# Mutational analysis of an antibody Fv against Q10081

The target was the protein with UniProt accession Q10081.

Target sequence: MSNLEFVYKYFNSLDVKELYDIYLLRTNVFVVEQKCAYPEVDEIDLKCGHLMLRNANGKLVAYARLIPEQQQTVRIGRVVVDPDERKNGYGRKLMLQALETSKQEFSSSKTFVLSSQEYAQPLYRSVGFKKCSDAYLEDGIPHVEMRLEL

Starting Fv, numbered sequentially along each chain: VH: QVQLVQSGAEVKKPGSSVKVSCKASGYTFTSYWMHWVRQAPGQGLEWIGEIDPSDSSTDYNQKFKGRATITADKSTSTAYMELSSLRSEDTAVYYCAREGYEAYDTPFDYWGQGTLVTVSS VL: QIQLTQSPSSLSASVGDRVTITCSASQYIFYMTWYQQKPGKAPKAWIFGASELESGVPSRFSGSGSGTDYTLTISSLQPEDFATYYCQQYNSYPLTFGGGTKVEIK

Computed backbone of the complex, before any changes:
């Protein structure tokens, strides 16, 4: 089993190589693979935490951002696993760590939310999220809101 | 080691109901969603619906809504699909299939052996 | 709902042939899953994410495509590859399957 390392940093603590790795992974999946022609990089990145999963070779294999919201809520977004690293359980490991890190970093958090494309719901179901909305468009693509309560 | 074992073949009359079981073993039953899919003789696959065994929440193909009922029993690790008001076109092999979860694409990674349901007058 | 149209519905081929099967979606989707089914058996997951081989699938299989057009290719057909192949989408509910492509020995 490879040694995995989680790294969590607020935006201003990221170094340039970490930022490069994050945007490479996000753009390769959301823009290149999924053909989402909307701005991938946004101002939320400047105001949130960035959770990175690296393998023993230092490769960024999974990523999520943690966005504190009002009413003791944390939004998890930009959840992504490197296409070559799929089927290793990294998506589930990332989501479990996102919940743990949120409890540590946002100690009053009680509610976790995310906006899921419909095909991605199984991953979030596996860690306890439940669909809580009808489908809506986000960047022109159908999504559903999902929620987990502590 | 993951196994999905289904109940045996059934012969039914039009207008009756059938309930097919799917017993899961080799994994944590409540951690994976279960789907039901059917295949009429010589034809393709048709999705019936899904269930979260942890809380029994379901979703159905609109074609079967009102006739299909999917349930799960956590204590026996068994999922069920009941189809009512049977017609001859409901003759098919019925499969349970476990939903995989990783990496944004969700194949049905393990399937039951299938249950033939024959509806004949 | 999203309709998946597979082509051809059947084909006959010899061992060693290159075989290509297509699946066209009625609207844009991101990923395609492929299943292999042998007579009297349940389907097996074969390719996911349009192009990723399931564990144990021989490297002579490949998947490609995006949007509305997807393909499964067998680079050099082997006796154990004679089966029916189905595409499936999970982009939106209801989940749907293609009509299948039967690959038969010539």
């Amino acid at each position: 089993m490879s040694n995995l390392e989680f790294v969590y940093k607020y935006f201003n603590s990221l170094d340039v190589k970490e930022l490069y790795d994050i945007y490479l992974l996000r753009t390769n999946v959301f823009v290149v693979e999924q053909k989402c022609a909307y701005p991938e990089v946004d101002e939320i990145d400047l105001k949130c935490g960035h959770l990175m999963l690296r393998n023993a070779n230092g490769k960024l294999v999974a990523y999520a951002r943690l966005i504190p919201e009002q009413q003791q809520t944390v939004r998890i977004g930009r959840v992504v696993v490197d296409p070559d690293e799929r089927k290793n359980g990294y998506g589930r490991k990332l989501m479990l760590q996102a919940l743990e890190t949120s409890k540590q970093e946002f100690s009053s958090s009680k509610t976790f939310v995310l906006s899921s494309q419909e095909y991605a719901q199984p991953l979030y179901r596996s860690v306890g999220f439940k669909k809580c909305s009808d489908a809506y468009l986000e960047d022109g693509i159908p999504h559903v809101e999902m929620r987990l309560e502590l | 080691q993951v196994q999905l074992v289904q109940s045996g073949a059934e012969v039914k009359k039009p207008g009756s109901s059938v309930k097919v079981s799917c017993k899961a073993s080799g994994y944590t039953f409540t951690s994976y969603w279960m789907h039901w899919v059917r295949q009429a003789p010589g034809q393709g696959l048709e999705w019936i619906g899904e269930i979260d065994p942890s809380d029994s929440s379901t979703d159905y193909n609109q074609k079967f809504k009102g006739r299909a009922t999917i349930t799960a029993d956590k204590s026996t690790s068994t999922a069920y699909m009941e189809l009512s008001s049977l017609r001859s076109e409901d003759t098919a092999v019925y499969y349970c299939a476990r939903e995989g979860y990783e990496a944004y694409d969700t194949p049905f990674d393990y399937w039951g052996q299938g249950t033939l349901v024959t509806v004949s007058s | 709902q999203i309709q998946l149209t597979q082509s051809p519905s059947s084909l006959s081929a010899s061992v060693g042939d290159r075989v290509t099967i297509t699946c066209s979606a009625s609207q844009y989707i991101f990923y395609m899953t492929w299943y292999q089914q042998k007579p009297g058996k349940a389907p097996k997951a074969w390719i996911f994410g349009a192009s990723e081989l399931e564990s144990g699938v021989p490297s002579r299989f490949s998947g490609s495509g995006s949007g509305t057009d997807y393909t499964l290719t067998i680079s050099s057909l082997q006796p154990e590859d004679f089966a029916t192949y189905y595409c499936q989408q999970y982009n939106s509910y209801p989940l749907t399957f293609g009509g299948g492509t039967k690959v038969e020995i010539k």

All structures and changes in binding described here were computed predictions, and none was checked by experiment.

## Mutant 1: light Phe30→Thr

With light Phe30→Thr in CDR-L1, the Fv was expected to be a much stronger binder than the starting design. This mutant became the reference, the best design so far and the basis for further mutation and comparison.

Phenylalanine had rested against target Gln34, Gln117, Tyr119 and Ile141. Threonine gave up Ile141, kept the others and hydrogen-bonded to Gln117. Nearby, light Tyr28 gained a hydrogen bond to the backbone of target Gln34, and light Tyr31 to target Arg86. The rigid ring had probably fitted this partly polar surface poorly, and its removal may have let the loop settle.

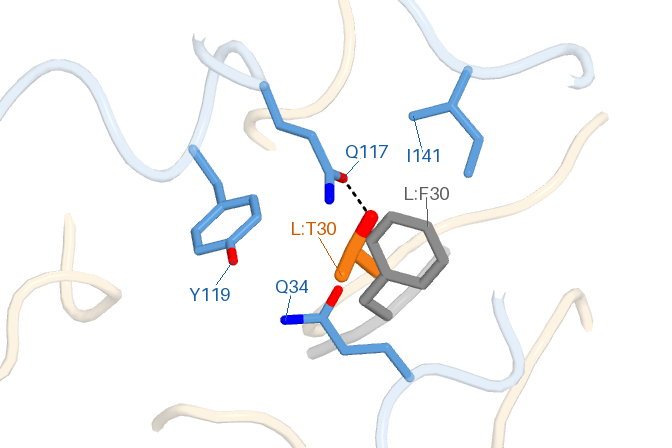
Light Phe30→Thr is shown with the old side chain in gray, the new one in orange, and target Gln34, Gln117, Tyr119 and Ile141 in blue. Only one of the repeated predictions is pictured each time, with dashes for its possible hydrogen bonds; the discussion ignores those that don't recur across predictions.

## Mutant 2: heavy Gly100→Leu and light Thr30→Gln

Combining heavy Gly100→Leu in CDR-H3 with light Thr30→Gln was predicted to give a much weaker binder, and the reference was kept.

The glycine had only grazed target Pro122, while the threonine had bonded to target Gln117. The mutant could not be placed reliably on the target, so its contacts were unknown. Glycine permits backbone shapes that leucine disfavors, but neither mutation could be blamed individually.

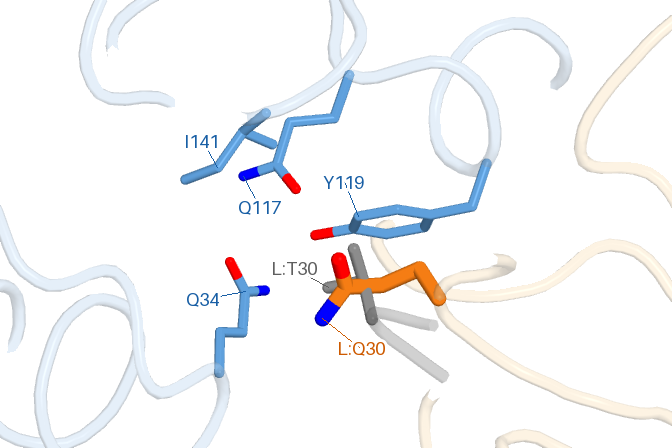
Light Thr30→Gln is shown beside target Gln34, Gln117, Tyr119 and Ile141.

## Mutant 3: light Gln27→Leu and light Asn91→Val

The mutant carrying light Gln27→Leu in CDR-L1 and light Asn91→Val in CDR-L3 was expected to be a weaker binder and was set aside.

Both polar residues had made only glancing contact. Leucine now packed against target Leu137 and Pro142, and valine against target Glu118 and Pro142. However, the backbone hydrogen bond between light Tyr90 and target Tyr119 disappeared, as did the bond from light Tyr31 to target Arg86. The added hydrophobic contact may not have repaid these losses.

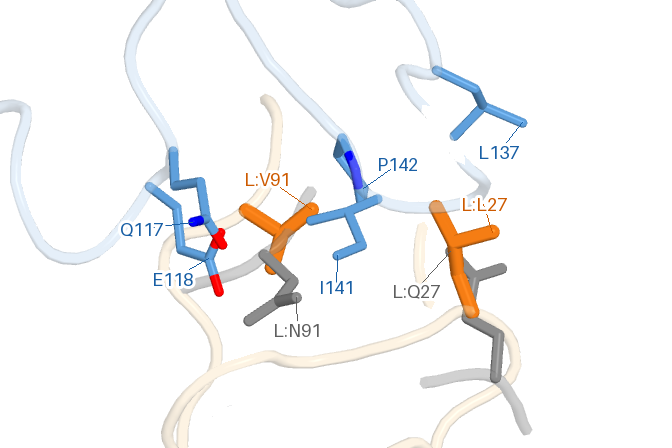
Light Gln27→Leu and Asn91→Val appear with target Gln117, Glu118, Leu137, Ile141 and Pro142.

## Mutant 4: light Phe48→Tyr and light Asn91→Thr

A slightly stronger binder was expected from the framework mutation light Phe48→Tyr together with light Asn91→Thr, and both entered the reference.

Tyrosine lay against target Lys87 as phenylalanine had, and threonine only brushed target Glu118 and Pro142. Elsewhere, heavy Asp59 gained a salt bridge to target Lys131 and heavy Tyr104 reached target Val29, while light Tyr31 lost its bond to target Arg86. The small gain could not be assigned to either mutation.

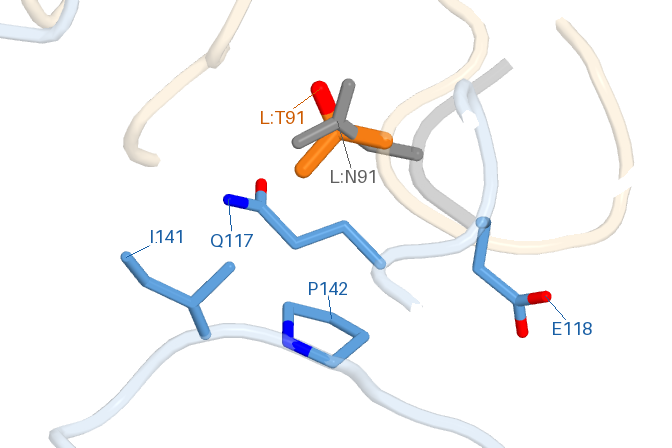
Light Asn91→Thr is drawn with target Gln117, Glu118, Ile141 and Pro142.

## Mutant 5: heavy Thr106→Met

Heavy Thr106→Met in CDR-H3 was expected to make the Fv a much weaker binder and was not retained.

Neither side chain engaged the target closely: threonine skimmed its Tyr119 and methionine its Lys87. Despite some new contacts elsewhere, heavy Asp52 and Asp59 lost their salt bridges to target Lys130 and Lys131, and heavy Glu99 no longer packed against target Pro122. The short, branched threonine may have supported a loop shape that the longer methionine disturbed.

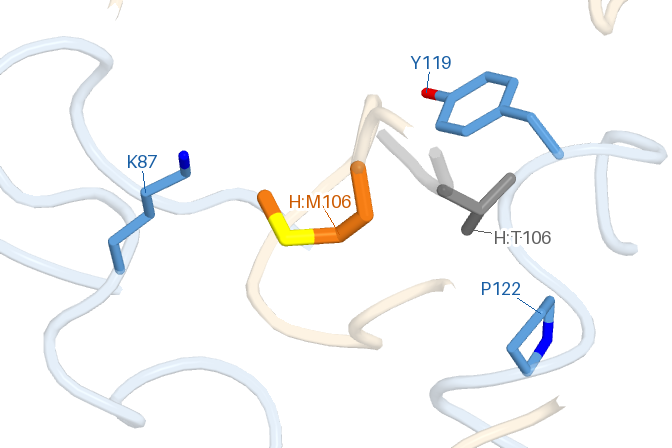
Heavy Thr106→Met is shown near target Lys87, Tyr119 and Pro122.

## Mutant 6: heavy Tyr101→Ile

Predicted binding was essentially unchanged by heavy Tyr101→Ile in CDR-H3, so the reference kept tyrosine.

The ring had spanned the target's helical residues Arg92, Pro122 and Ser126, whereas isoleucine reached only Ser126. Target Lys87 also switched its salt bridge from light Glu54 to light Glu52. The broad reach of the ring appeared dispensable when a smaller hydrophobic group took its place.

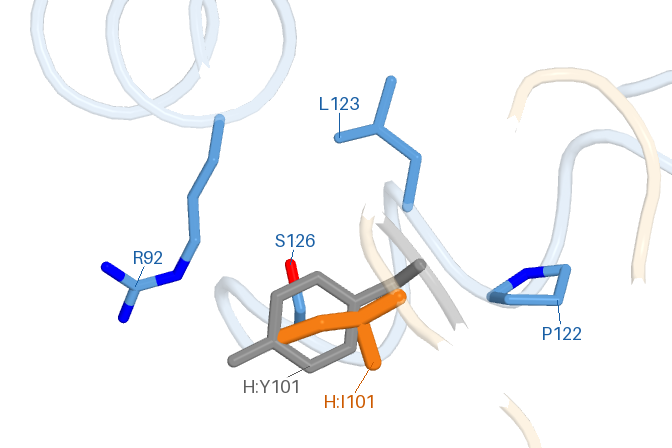
Heavy Tyr101→Ile appears beside target Arg92, Pro122, Leu123 and Ser126.

## Mutant 7: light Thr33→Phe

After light Thr33→Phe in CDR-L1, the Fv was expected to be a much stronger binder, and it became the reference.

Neither residue made lasting contact with the target. Heavy Glu102 gained a hydrogen bond to the backbone of target Lys87 and light Ala50 met target Glu33, while heavy Tyr104 left target Val29. These shifts did not readily explain so large an effect. The ring may have improved packing within the Fv and steadied its binding loops.

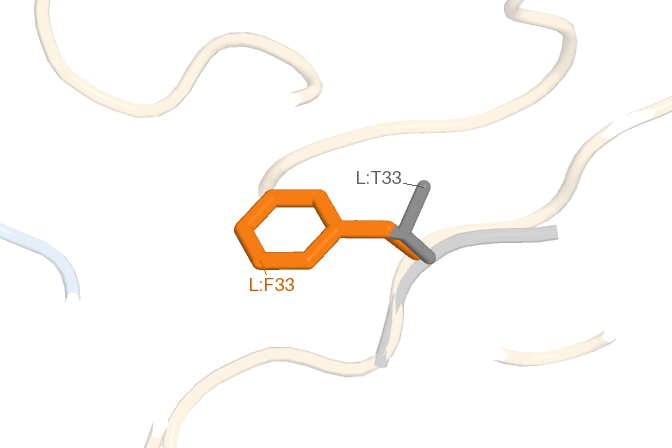
Light Thr33→Phe is shown with no target residue near enough to be drawn.

## Mutant 8: heavy Tyr101→Glu

Heavy Tyr101→Glu yielded what was expected to be a weaker binder, and tyrosine again stayed.

Glutamate formed a salt bridge with target Arg92 but surrendered the ring's packing against Arg92, Pro122 and Ser126. Neighboring heavy Glu102 also lost its bond to the backbone of target Lys87. Since isoleucine had been tolerated, lost packing alone was an unlikely cause. Partly stripping water from a carboxylate may have cost more than the salt bridge returned.

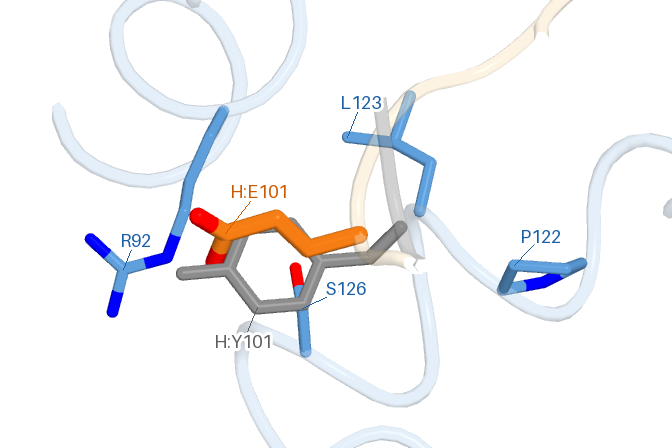
Heavy Tyr101→Glu is drawn with target Arg92, Pro122, Leu123 and Ser126.

## Mutant 9: heavy Ala103→Trp

The CDR-H3 mutant heavy Ala103→Trp was expected to be a weaker binder than the reference and was dropped.

Alanine had scarcely reached target Leu123. Tryptophan packed among target Val81, Gly91, Tyr119, Ala120 and Leu123 and hydrogen-bonded to Tyr119. Its neighbors suffered, however: heavy Tyr101 lost its packing with target Pro122, heavy Tyr104 its packing with target Tyr119, and heavy Glu102 its bond to the target Lys87 backbone. The indole was probably too large to fit without displacing the loop.

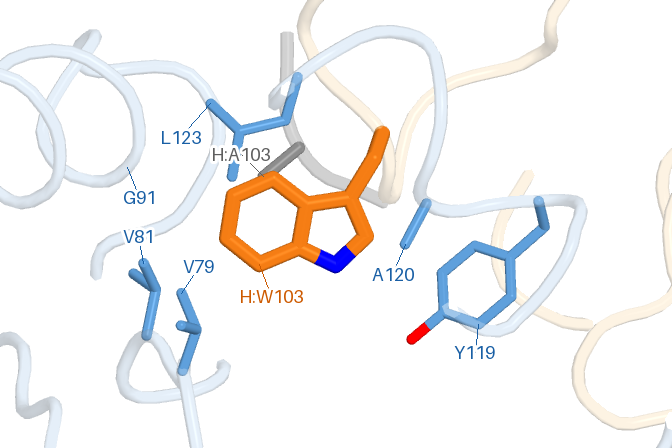
Heavy Ala103→Trp is shown among target Val79, Val81, Gly91, Tyr119, Ala120 and Leu123.

## Mutant 10: heavy Ala103→Leu

With heavy Ala103→Leu, the Fv was expected to bind about as well as the reference, which remained in place.

Leucine extended alanine's marginal contact into packing against target Ala120 and Leu123, with no changes elsewhere. It apparently suited this hydrophobic pocket but filled too little of it to matter.

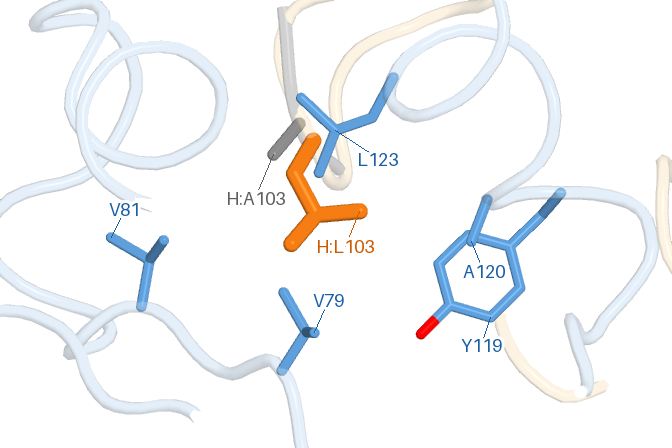
Heavy Ala103→Leu appears with target Val79, Val81, Tyr119, Ala120 and Leu123.

## Mutant 11: heavy Ala103→Phe

Heavy Ala103→Phe was expected to produce a stronger binder and was carried into the reference.

Like leucine, phenylalanine touched target Ala120 and Leu123, but it also reached the target's loop residues Val79 and Val81 and helical Gly91. Unlike tryptophan, it cost its neighbors no contacts. The series suggested an optimum in size, with a phenyl ring spanning the pocket without crowding it.

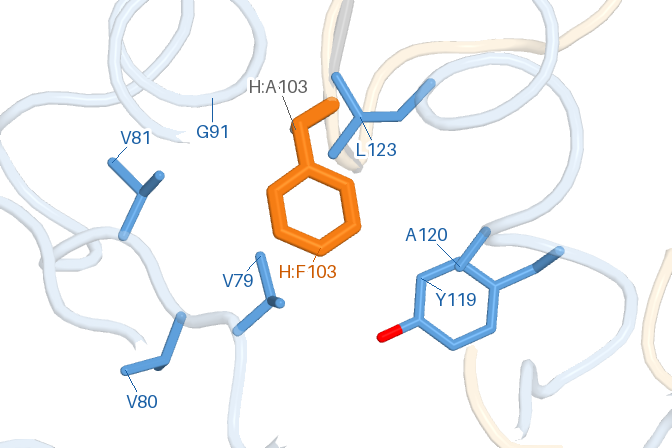
Heavy Ala103→Phe is drawn among target Val79, Val80, Val81, Gly91, Tyr119, Ala120 and Leu123.

## Mutant 12: light Thr30→Met

Light Thr30→Met made no appreciable difference to predicted binding, and threonine was retained.

Methionine kept the packing against target Gln34 and Tyr119, traded the hydrogen bond to target Gln117 for packing, and reached target Ile141. Light Ala50 and Ser66 lost contact with target Glu33 and Lys35, respectively. The hydrogen bond thus seemed replaceable. Because flexible methionine touched the same residues as the original phenylalanine, the ring's drawback had probably been its shape.

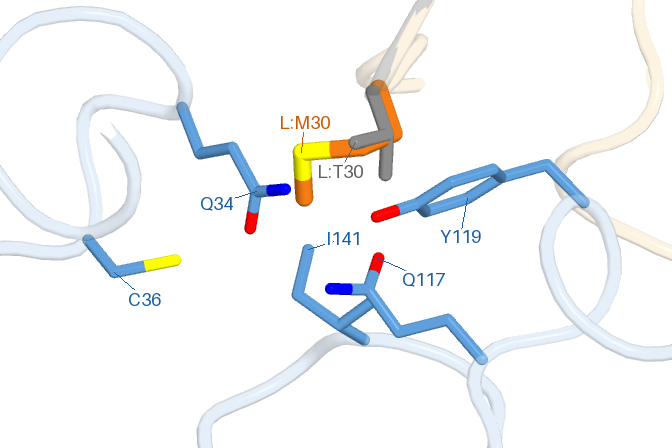
Light Thr30→Met is shown beside target Gln34, Cys36, Gln117, Tyr119 and Ile141.

## Mutant 13: light Ser92→His

The CDR-L3 mutant light Ser92→His was expected to be neither a stronger nor a weaker binder, and the reference stood.

Serine had lightly touched target Glu118 and Pro142, and histidine packed more fully against the proline, a strand residue. Meanwhile, light Glu52 came close to the like-charged target Glu33. That repulsion may have offset the packing, or both effects may have been small.

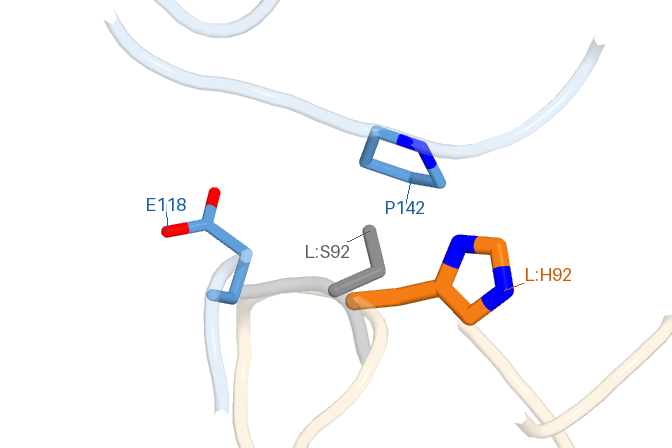
Light Ser92→His appears next to target Glu118 and Pro142.

## Mutant 14: heavy Glu102→Asp

Heavy Glu102→Asp in CDR-H3 was predicted to give a slightly weaker binder and was not adopted.

Glutamate had lain against target Lys87 and hydrogen-bonded to the backbone of target Lys87 and Gly89. Aspartate held no persistent contact. It carried the same charge but was one methylene shorter, and probably could not reach this target loop.

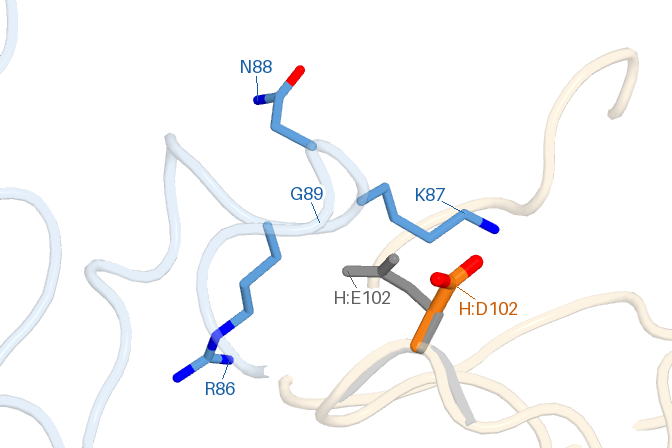
Heavy Glu102→Asp is drawn with target Arg86, Lys87, Asn88 and Gly89.

## The resulting design and the target's preferences

Mutant 11 was the best design overall and was expected to be a much stronger binder than the starting Fv. It carried light Phe30→Thr, Thr33→Phe, Phe48→Tyr and Asn91→Thr, together with heavy Ala103→Phe, and its interface was modelled with confidence.

Final sequence: VH: QVQLVQSGAEVKKPGSSVKVSCKASGYTFTSYWMHWVRQAPGQGLEWIGEIDPSDSSTDYNQKFKGRATITADKSTSTAYMELSSLRSEDTAVYYCAREGYEFYDTPFDYWGQGTLVTVSS VL: QIQLTQSPSSLSASVGDRVTITCSASQYITYMFWYQQKPGKAPKAWIYGASELESGVPSRFSGSGSGTDYTLTISSLQPEDFATYYCQQYTSYPLTFGGGTKVEIK

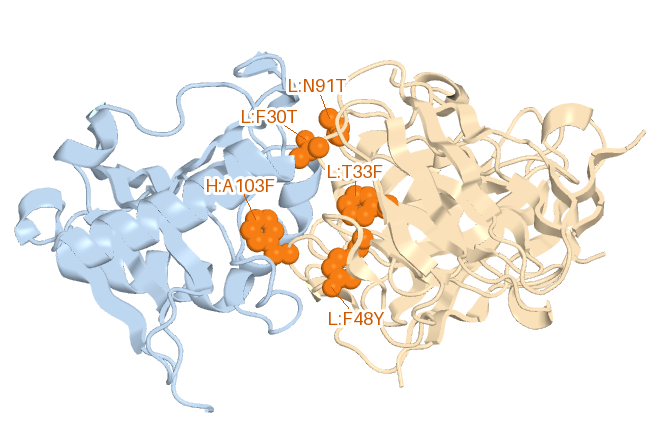
The whole complex is shown with the target in pale blue, the Fv in pale orange, and side chains that differ from the start as orange spheres.

The predictions favored a hydrophobic center supplied by CDR-H3. Heavy Phe103 filled the pocket between target Val79, Val81, Ala120 and Leu123, and heavy Tyr104 lay against target Val81, Arg86 and Tyr119. Heavy position 101 accepted tyrosine or isoleucine, while heavy position 102 slightly preferred the reach of glutamate.

Around this center, acidic side chains met the target's basic ones, although these pairs were not tested by mutation. Heavy Glu50 and Glu99 paired with target Arg125, heavy Asp52 and Asp55 with target Lys130, heavy Asp59 with target Lys131, and heavy Asp105 and light Glu54 with target Lys87. Light Tyr31 hydrogen-bonded to target Glu33 and Gln34, and light Tyr90 and Tyr93 to target Arg125. The models also favored threonine or methionine at light position 30 and, away from direct contact, phenylalanine at light position 33.

The predictions disfavored phenylalanine at light position 30 and, in the heavy chain, glutamate at 101, tryptophan at 103 and methionine at 106. Heavy Leu100 with light Gln30, and light Leu27 with light Val91, were disfavored as pairs. In general, added contact was not enough to improve predicted binding when it came at the expense of the surrounding hydrogen bonds and packing.